Side-chain changes in a minibinder against bacterial Peptidase S24-like

The target is a bacterial Peptidase S24-like protein, or possibly one domain of it: MSETRINVETFKQNLNATGQDFKHNMSSEGSCSENEPYAMQVIDDSMEPEFAKGCVIVIDPTGIVRDGAYVFAIDDKDEYIFRQLRIVEGKYILVALNDDYEAIEISGMKRIEGVITQRSAGSYRPPNGKRRSYHKWYDK

The starting minibinder has the sequence: LTEEERFRRRAERAAIILLELMFDSEPEPRIRILSIVVDGNVARVFARVRQFGYIYHVDLVITRQKPGAPLLIRFRMRAEPAPQ

Modelled complex:
Amino acid sequence: MSETRINVETFKQNLNATGQDFKHNMSSEGSCSENEPYAMQVIDDSMEPEFAKGCVIVIDPTGIVRDGAYVFAIDDKDEYIFRQLRIVEGKYILVALNDDYEAIEISGMKRIEGVITQRSAGSYRPPNGKRRSYHKWYDK
Amino acid sequence: LTEEERFRRRAERAAIILLELMFDSEPEPRIRILSIVVDGNVARVFARVRQFGYIYHVDLVITRQKPGAPLLIRFRMRAEPAPQ
């Protein structure tokens, strides 16, 4: 299974502890909330070629979930996973862009924690060209 | 390299990558990492970004569940006009 899977309880504990430390070190300005975007570094090849290993993705917990969106979600084993969402005949399917990974059905939209809105410089290979790097933004 | 030094380097690179993404506009941002403090699986990064006549003070907290796990980044920024 994907190395990007993260235990939900441990992740929520880390996110909460990080938020507490963050507030402690900040002035009285700004507040942390679970609705603020956060980022993650991709560590495997499950979402190649669109999301190369090592790139950084931005996750918006308030993003609009739709068919085809790239999502941070809770899988069928209660672990966080980064995938493309496909909605087919009312079923919610998490698919990897890399064919080597199995699709995972989840119970519904409540399993979606956020939508990927940005990634750091990616790359592509035009048929006769060198790889190109560019940042990319995705529809909310 | 020690595991702490590997984590510190990974956190610094991830922070720079994120800031380049967040400030991806002309004129090019000037990014400066002011400090990185590592405590176990937590790296605290203080950065400054200059763009558009503003200074952005950026606080990032970068965590991992264990060595080898994905880095998660929470961040916050505030802006002020740059000194002339």
């Amino acid at each position: 299974m994907s190395e990007t899977r993260i235990n939900v309880e441990t992740f929520k504990q880390n996110l909460n502890a990080t938020g507490q430390d963050f507030k402690h070190n900040m002035s009285s300005e700004g507040s942390c909330s679970e609705n603020e975007p956060y980022a993650m570094q991709v560590i495997d090849d499950s979402m190649e070629p669109e999301f190369a290993k090592g790139c950084v993705i931005v996750i918006d917990p308030t993003g609009i979930v739709r068919d085809g969106a790239y999502v941070f979600a809770i899988d069928d084993k209660d672990e966080y996973i980064f995938r493309q969402l496909r909605i087919v005949e009312g079923k919610y399917i998490l698919v990897a862009l890399n064919d080597d990974y199995e699709a995972i059905e989840i119970s519904g939209m409540k399993r979606i924690e956020g939508v990927i809105t940005q990634r750091s410089a990616g790359s592509y290979r035009p048929p006769n060209g060198k790889r190109r790097s560019y940042h990319k933004w995705y529809d909310k | 390299l020690t595991e702490e030094e590997r984590f510190r380097r990974r956190a610094e690179r991830a922070a720079i990558i994120l800031l380049e993404l967040m400030f991806d506009s002309e004129p090019e941002p000037r990014i400066r990492i002011l400090s990185i403090v590592v405590d176990g699986n937590v790296a605290r990064v203080f950065a400054r970004v200059r763009q558009f006549g503003y200074i952005y003070h950026v606080d990032l907290v970068i965590t991992r569940q264990k060595p080898g796990a994905p880095l998660l980044i929470r961040f916050r920024m505030r802006a002020e006009p740059a000194p002339q």

All structures and outcomes here come from computation, not from laboratory measurement.

The first design carries Arg78His, in the binder's fourth strand, where the arginine has no lasting contact with the target. Predicted affinity is essentially unchanged, and the starting sequence remains the current lead. Histidine finds no steady partner either, which probably explains why the exchange matters so little.

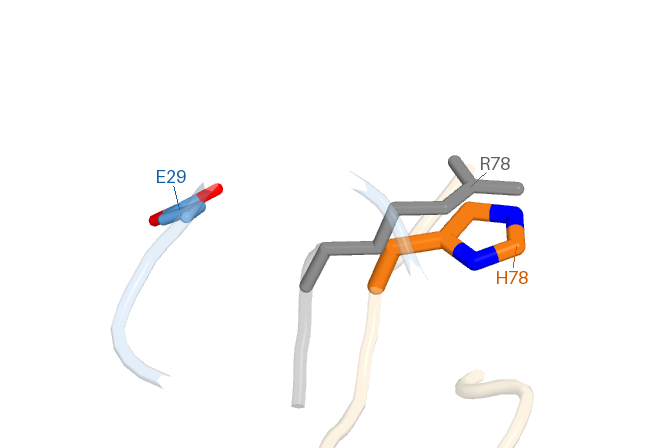
Arg78His is shown with target Glu29, with the old side chain in gray, the new one in orange and the target in blue. The close-ups each come from a single predicted structure, whose polar contacts are dashed; only those that persist from model to model count as bonds in the text.

Pro27Glu/Gln65Tyr/Leu72Phe alters two loop positions and one in the fourth strand. Pro27 has no regular partner, Gln65 rests against target Ile6 and Thr10, and Leu72 touches target Phe11. The design scores far above the start and becomes the current lead. Glu27 only grazes target Arg132, and Tyr65 keeps the glutamine's partners, but binder Phe72 reaches target Ile6, Phe11, Tyr38, Met40 and Phe72. Binder Arg74 also gains a hydrogen bond to the backbone of target Ser33. Better filling of a hydrophobic pocket by the ring is a plausible reason, although the mutations arrive together and none can take sole credit.

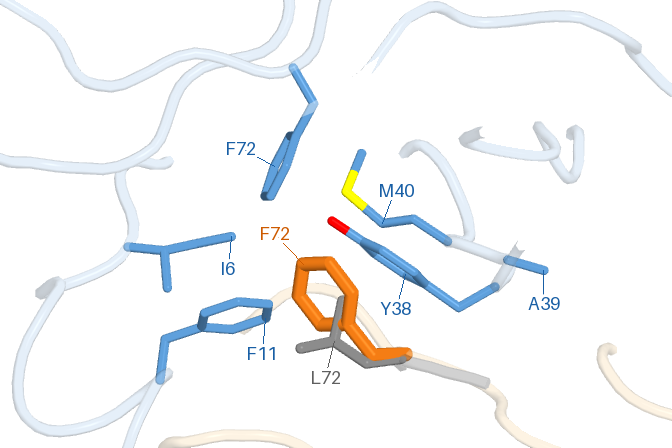
Leu72Phe is shown among target Ile6, Phe11, Tyr38, Ala39, Met40 and Phe72.

Tyr65Pro/Phe72Leu/Arg74Lys replaces both of those aromatic residues, along with a fourth-strand arginine that lies against target Leu15, Phe22 and Tyr38 and bonds to Ser33. The modelled interaction gets much weaker. Pro65 touches only target Ile6, Leu72 only Phe11 and Tyr38, and Lys74 only Thr18. Binder Phe75 picks up target Tyr38, while binder Glu28 loses a salt bridge to target Arg132. Thinner packing is a likely cause, and proline may also constrain the loop, but the contributions cannot be separated.

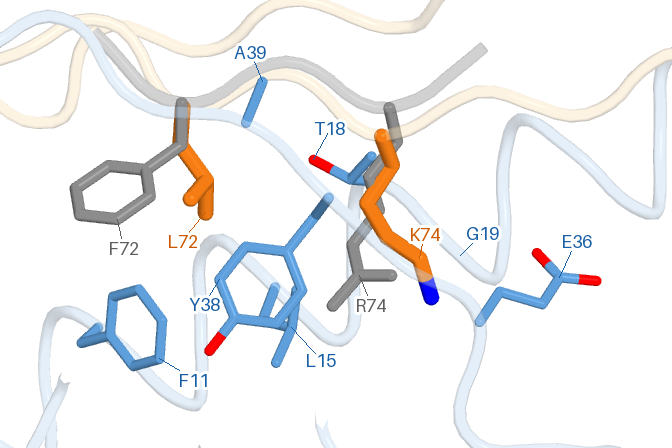
Phe72Leu and Arg74Lys appear with target Phe11, Leu15, Thr18, Glu36 and Tyr38.

Asp59Phe changes a third-strand residue that touches target Phe22 in the current lead. Predicted affinity is higher, and the mutation is carried forward. The new ring lies against target Asp21, Phe22, Asn25 and Met26. Binder Phe46 and Val61 gain contacts with target Asn25 and Asp21, respectively, though binder Glu28 loses its salt bridge. Phenylalanine probably suits the nonpolar side chains of this target helix better than aspartate does, and it removes a negative charge near target Asp21.

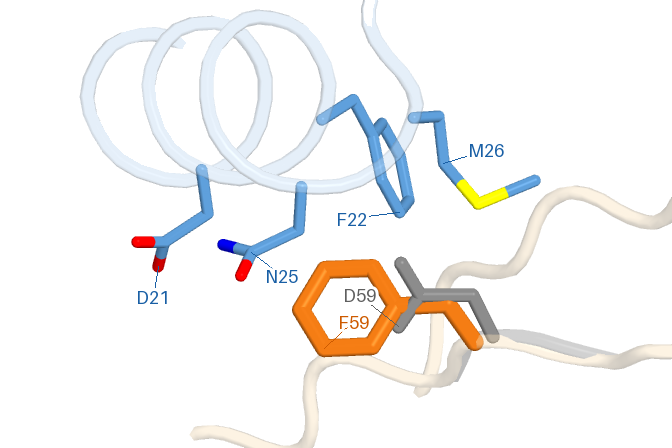
Asp59Phe is shown beside target Asp21, Phe22, Asn25 and Met26.

Further along the same strand, Val61Glu replaces a valine that sits against target Thr18, Asp21 and Phe22. This design underperforms badly in silico and is set aside. It cannot be placed reliably on the target, so its contacts are unknown. The valine's surroundings suggest that a carboxylate would be partly buried and close to the like charge of target Asp21.

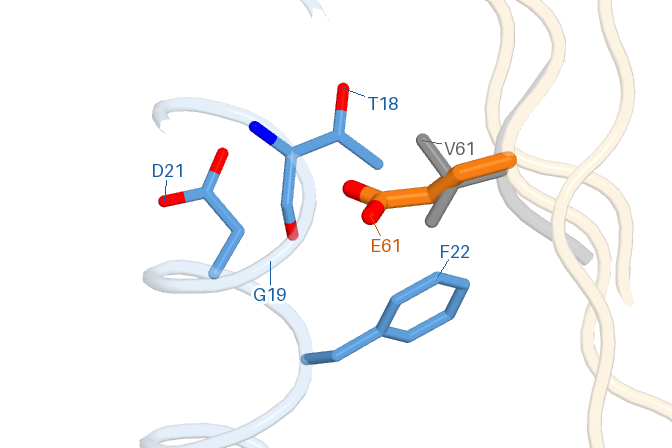
Val61Glu is drawn with target Thr18, Gly19, Asp21 and Phe22.

Ile73Lys falls in the fourth strand, where isoleucine touches target Ala39 and shares a backbone hydrogen bond with it. The predicted effect is strongly negative, and no dependable bound arrangement emerges. Lysine could in principle make the same backbone bond, so the likely problem is a flexible, charged side chain where a branched, nonpolar one supported the pairing of the strands.

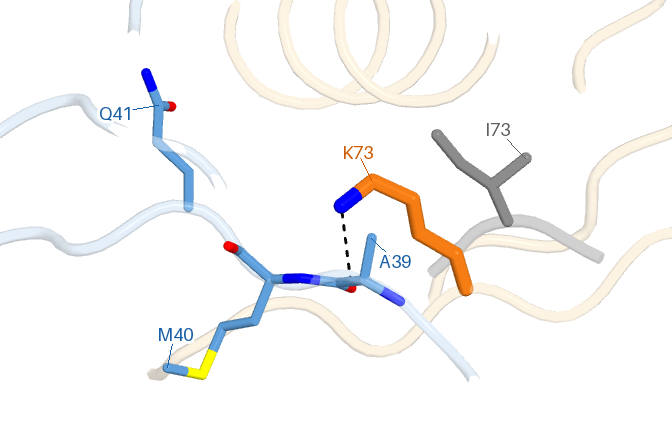
Ile73Lys is shown with target Ala39, Met40 and Gln41.

Asp24Thr alters a binder loop residue that contacts target Arg132, His135 and Trp137 and forms a hydrogen bond with the histidine. The design scores far below the current lead. Threonine keeps the hydrogen bond and the contacts with Arg132 and Trp137, losing only the packing against His135. That small difference does not explain so large a drop, though the lost negative charge or a changed loop preference may contribute.

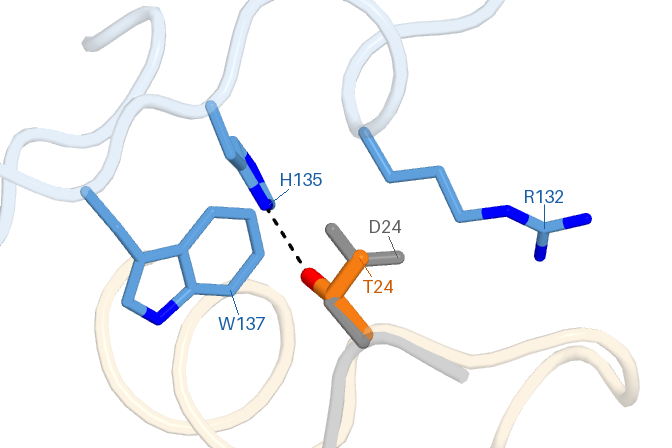
Asp24Thr appears beside target Arg132, His135 and Trp137.

In the binder's first helix, Glu20Arg replaces a glutamate that lies against target Arg131 and forms a salt bridge with it. Predicted affinity is much lower. The binder's position on the target becomes uncertain, so the reason must be inferred from the earlier structure: reversing the charge could turn an attraction to Arg131 into a repulsion.

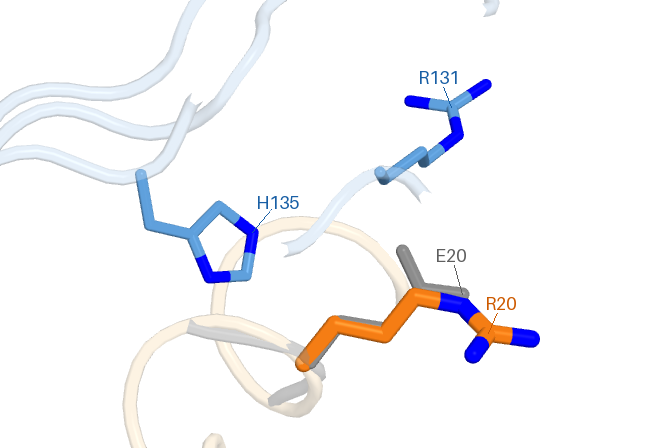
Glu20Arg is overlaid on the earlier design's pose, with target Arg131 and His135.

Phe75Trp enlarges a fourth-strand ring that makes only glancing contact with target Phe22. The design outperforms the current lead in silico and takes its place. Trp75 settles against target Tyr38, while binder Val61 loses its contact with target Asp21. The broader indole ring probably reaches an aromatic partner that phenylalanine does not steadily engage in the preceding lead.

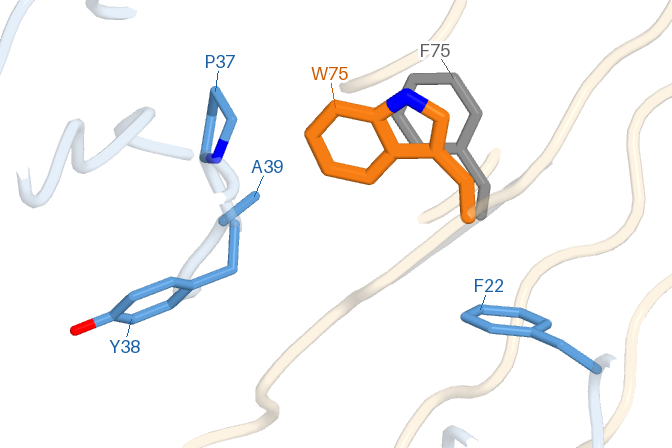
Phe75Trp is shown with target Phe22, Pro37, Tyr38 and Ala39.

Tyr65Gln restores the starting residue at a loop position where tyrosine now touches target Ile6, Thr10, Phe11 and Asn14. The design scores about level with the current lead, which keeps Tyr65. Glutamine contacts target Ile6, Asn7 and Thr10 and forms a hydrogen bond to the Asn7 backbone, perhaps making up for the lost ring. This suggests that tyrosine contributes little to the earlier triple mutation's gain and points, indirectly, toward binder Phe72.

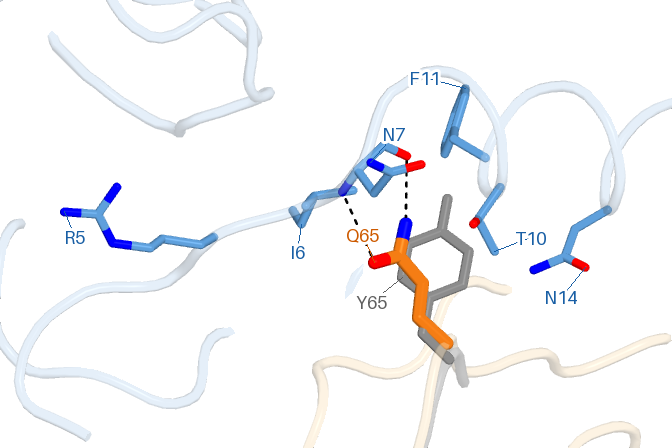
Tyr65Gln is drawn with target Arg5, Ile6, Asn7, Thr10, Phe11 and Asn14.

Glu20Thr/Val61Gln/Ile73Tyr combines mutations in the first helix and two strands. In the current lead, Glu20 only brushes target His135, Val61 meets target Thr18 and Phe22, and Ile73 pairs with target Ala39. The modelled interaction becomes far weaker, with no trustworthy placement of the binder. A polar residue at 61 or a bulky ring at 73 could disturb close packing, but the loss of Glu20 may also count, and no single mutation can be blamed.

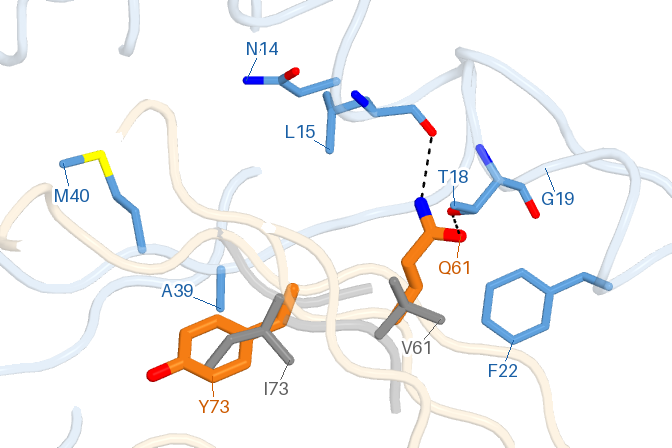
Val61Gln and Ile73Tyr appear with target Asn14, Leu15, Thr18, Phe22, Ala39 and Met40.

Asp24Arg changes the loop aspartate, which in the current lead touches target His135 and forms a hydrogen bond with it. The predicted effect is negative. Arginine still lies against the histidine but loses the bond. That loss cannot be the whole explanation at this position, since threonine keeps the bond and also fares poorly. Both replacements remove a short, acidic side chain, which may be what this basic stretch of the target prefers.

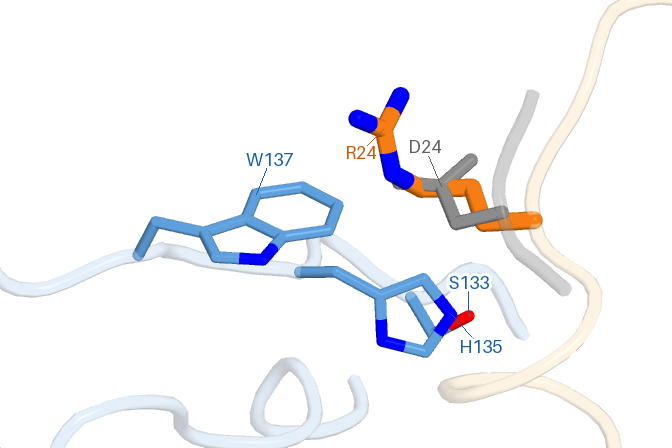
Asp24Arg is shown beside target Ser133, His135 and Trp137.

Ile73Arg replaces the fourth-strand isoleucine that rests on target Ala39 and bonds to its backbone. The design scores far below the current lead, and its bound geometry is unresolved. Together with the lysine result, this suggests that long, positively charged side chains fit poorly where the binder and target strands meet.

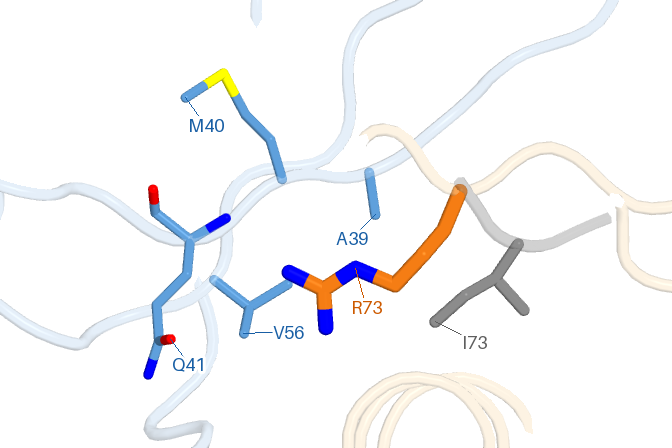
Ile73Arg is drawn with target Ala39, Met40, Gln41 and Val56.

Ala14Arg lengthens a first-helix side chain that lightly touches target Gln41 and Val56. Predicted affinity is lower. The arginine lies against Gln41 and forms a hydrogen bond to the backbone of target Gly54. Meanwhile, binder Leu71 gains packing with target Gln41, and binder Pro70 loses target Met40. These contacts do not clearly explain the decline, although fitting in a large, charged residue may shift the neighboring loop at a cost the new bond does not repay.

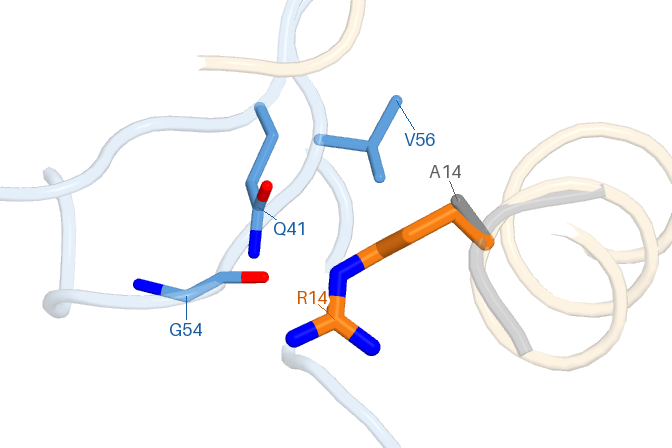
Ala14Arg appears with target Gln41, Gly54 and Val56.

Trp75Asp exchanges the fourth-strand tryptophan that leans on target Tyr38. The design underperforms the current lead by a wide margin in silico. No reliable complex is predicted, but a short carboxylate presumably cannot replace the ring's broad contact. Across the residues tried here, the predicted order of tryptophan, phenylalanine and then aspartate follows the amount of nonpolar surface.

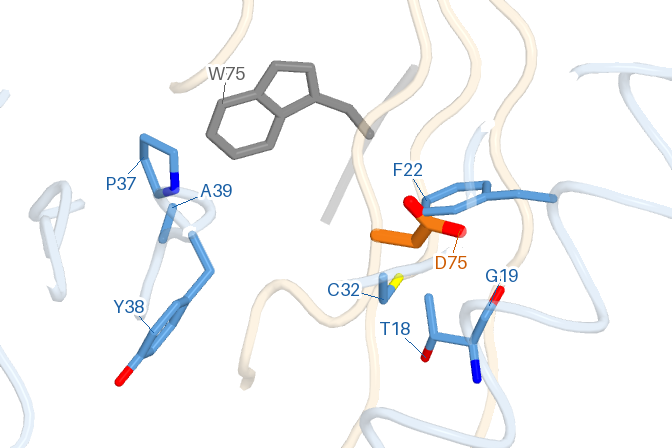
Trp75Asp is overlaid on the earlier design's pose, near target Phe22, Cys32, Pro37, Tyr38 and Ala39.

Phe46Thr changes a second-strand residue in marginal contact with target Asn25. The predicted effect is roughly neutral, and the current lead is retained. Threonine makes no persistent contact with the target, which suggests that the ring adds little at this edge of the interface.

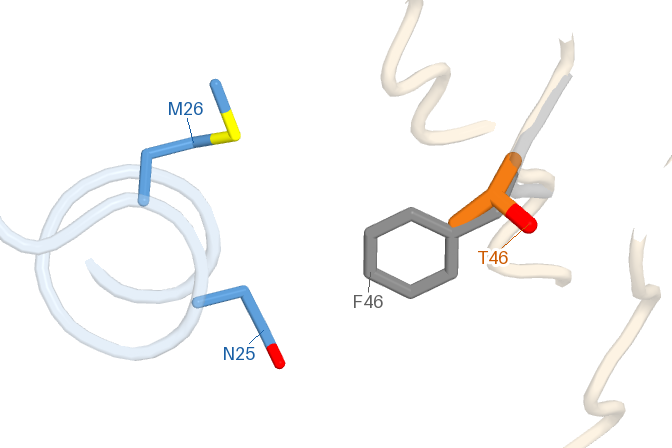
Phe46Thr is shown with target Asn25 and Met26.

The best design overall is Pro27Glu/Asp59Phe/Gln65Tyr/Leu72Phe/Phe75Trp, with a confidently modelled interface and a predicted affinity far above that of the start. Its sequence is: LTEEERFRRRAERAAIILLELMFDSEEEPRIRILSIVVDGNVARVFARVRQFGYIYHVFLVITRYKPGAPLFIRWRMRAEPAPQ

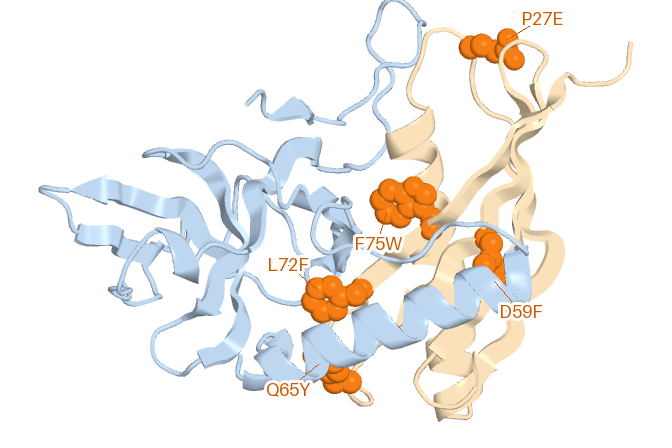
The whole final complex is shown with the target in pale blue, the binder in pale orange and the side chains that differ from the start as orange spheres.

Against this target, the predictions favor a binder that pairs its backbone with a target strand, through binder Leu71 and Ile73 to target Gln41 and Ala39, and surrounds that pairing with nonpolar side chains. Single mutations support phenylalanine at binder position 59, against target Phe22 and Met26, and tryptophan at 75, against target Tyr38. Phenylalanine at 72 appears to suit the pocket around target Phe11 and Met40, though it is tested only in combinations. Branched, nonpolar Val61 and Ile73 are preferred to every replacement tried, as are acidic Glu20 and Asp24, which face the target's basic stretch from Arg131 to His135.

The modelled interface also includes binder Ile17 and Leu18 against target Val56, binder Leu21 against target Gln118 to Ser120, and binder Arg74 against target Leu15, Phe22 and Tyr38. Salt bridges join binder Arg44 and Arg76 to target Asp21 and Glu36. None of these binder residues is varied on its own. Binder positions 46, 65 and 78 tolerate the single mutations tried. The predictions disfavor negative charge at 61 or 75, long basic side chains at 14, 20 or 73, and loss of the aspartate at 24.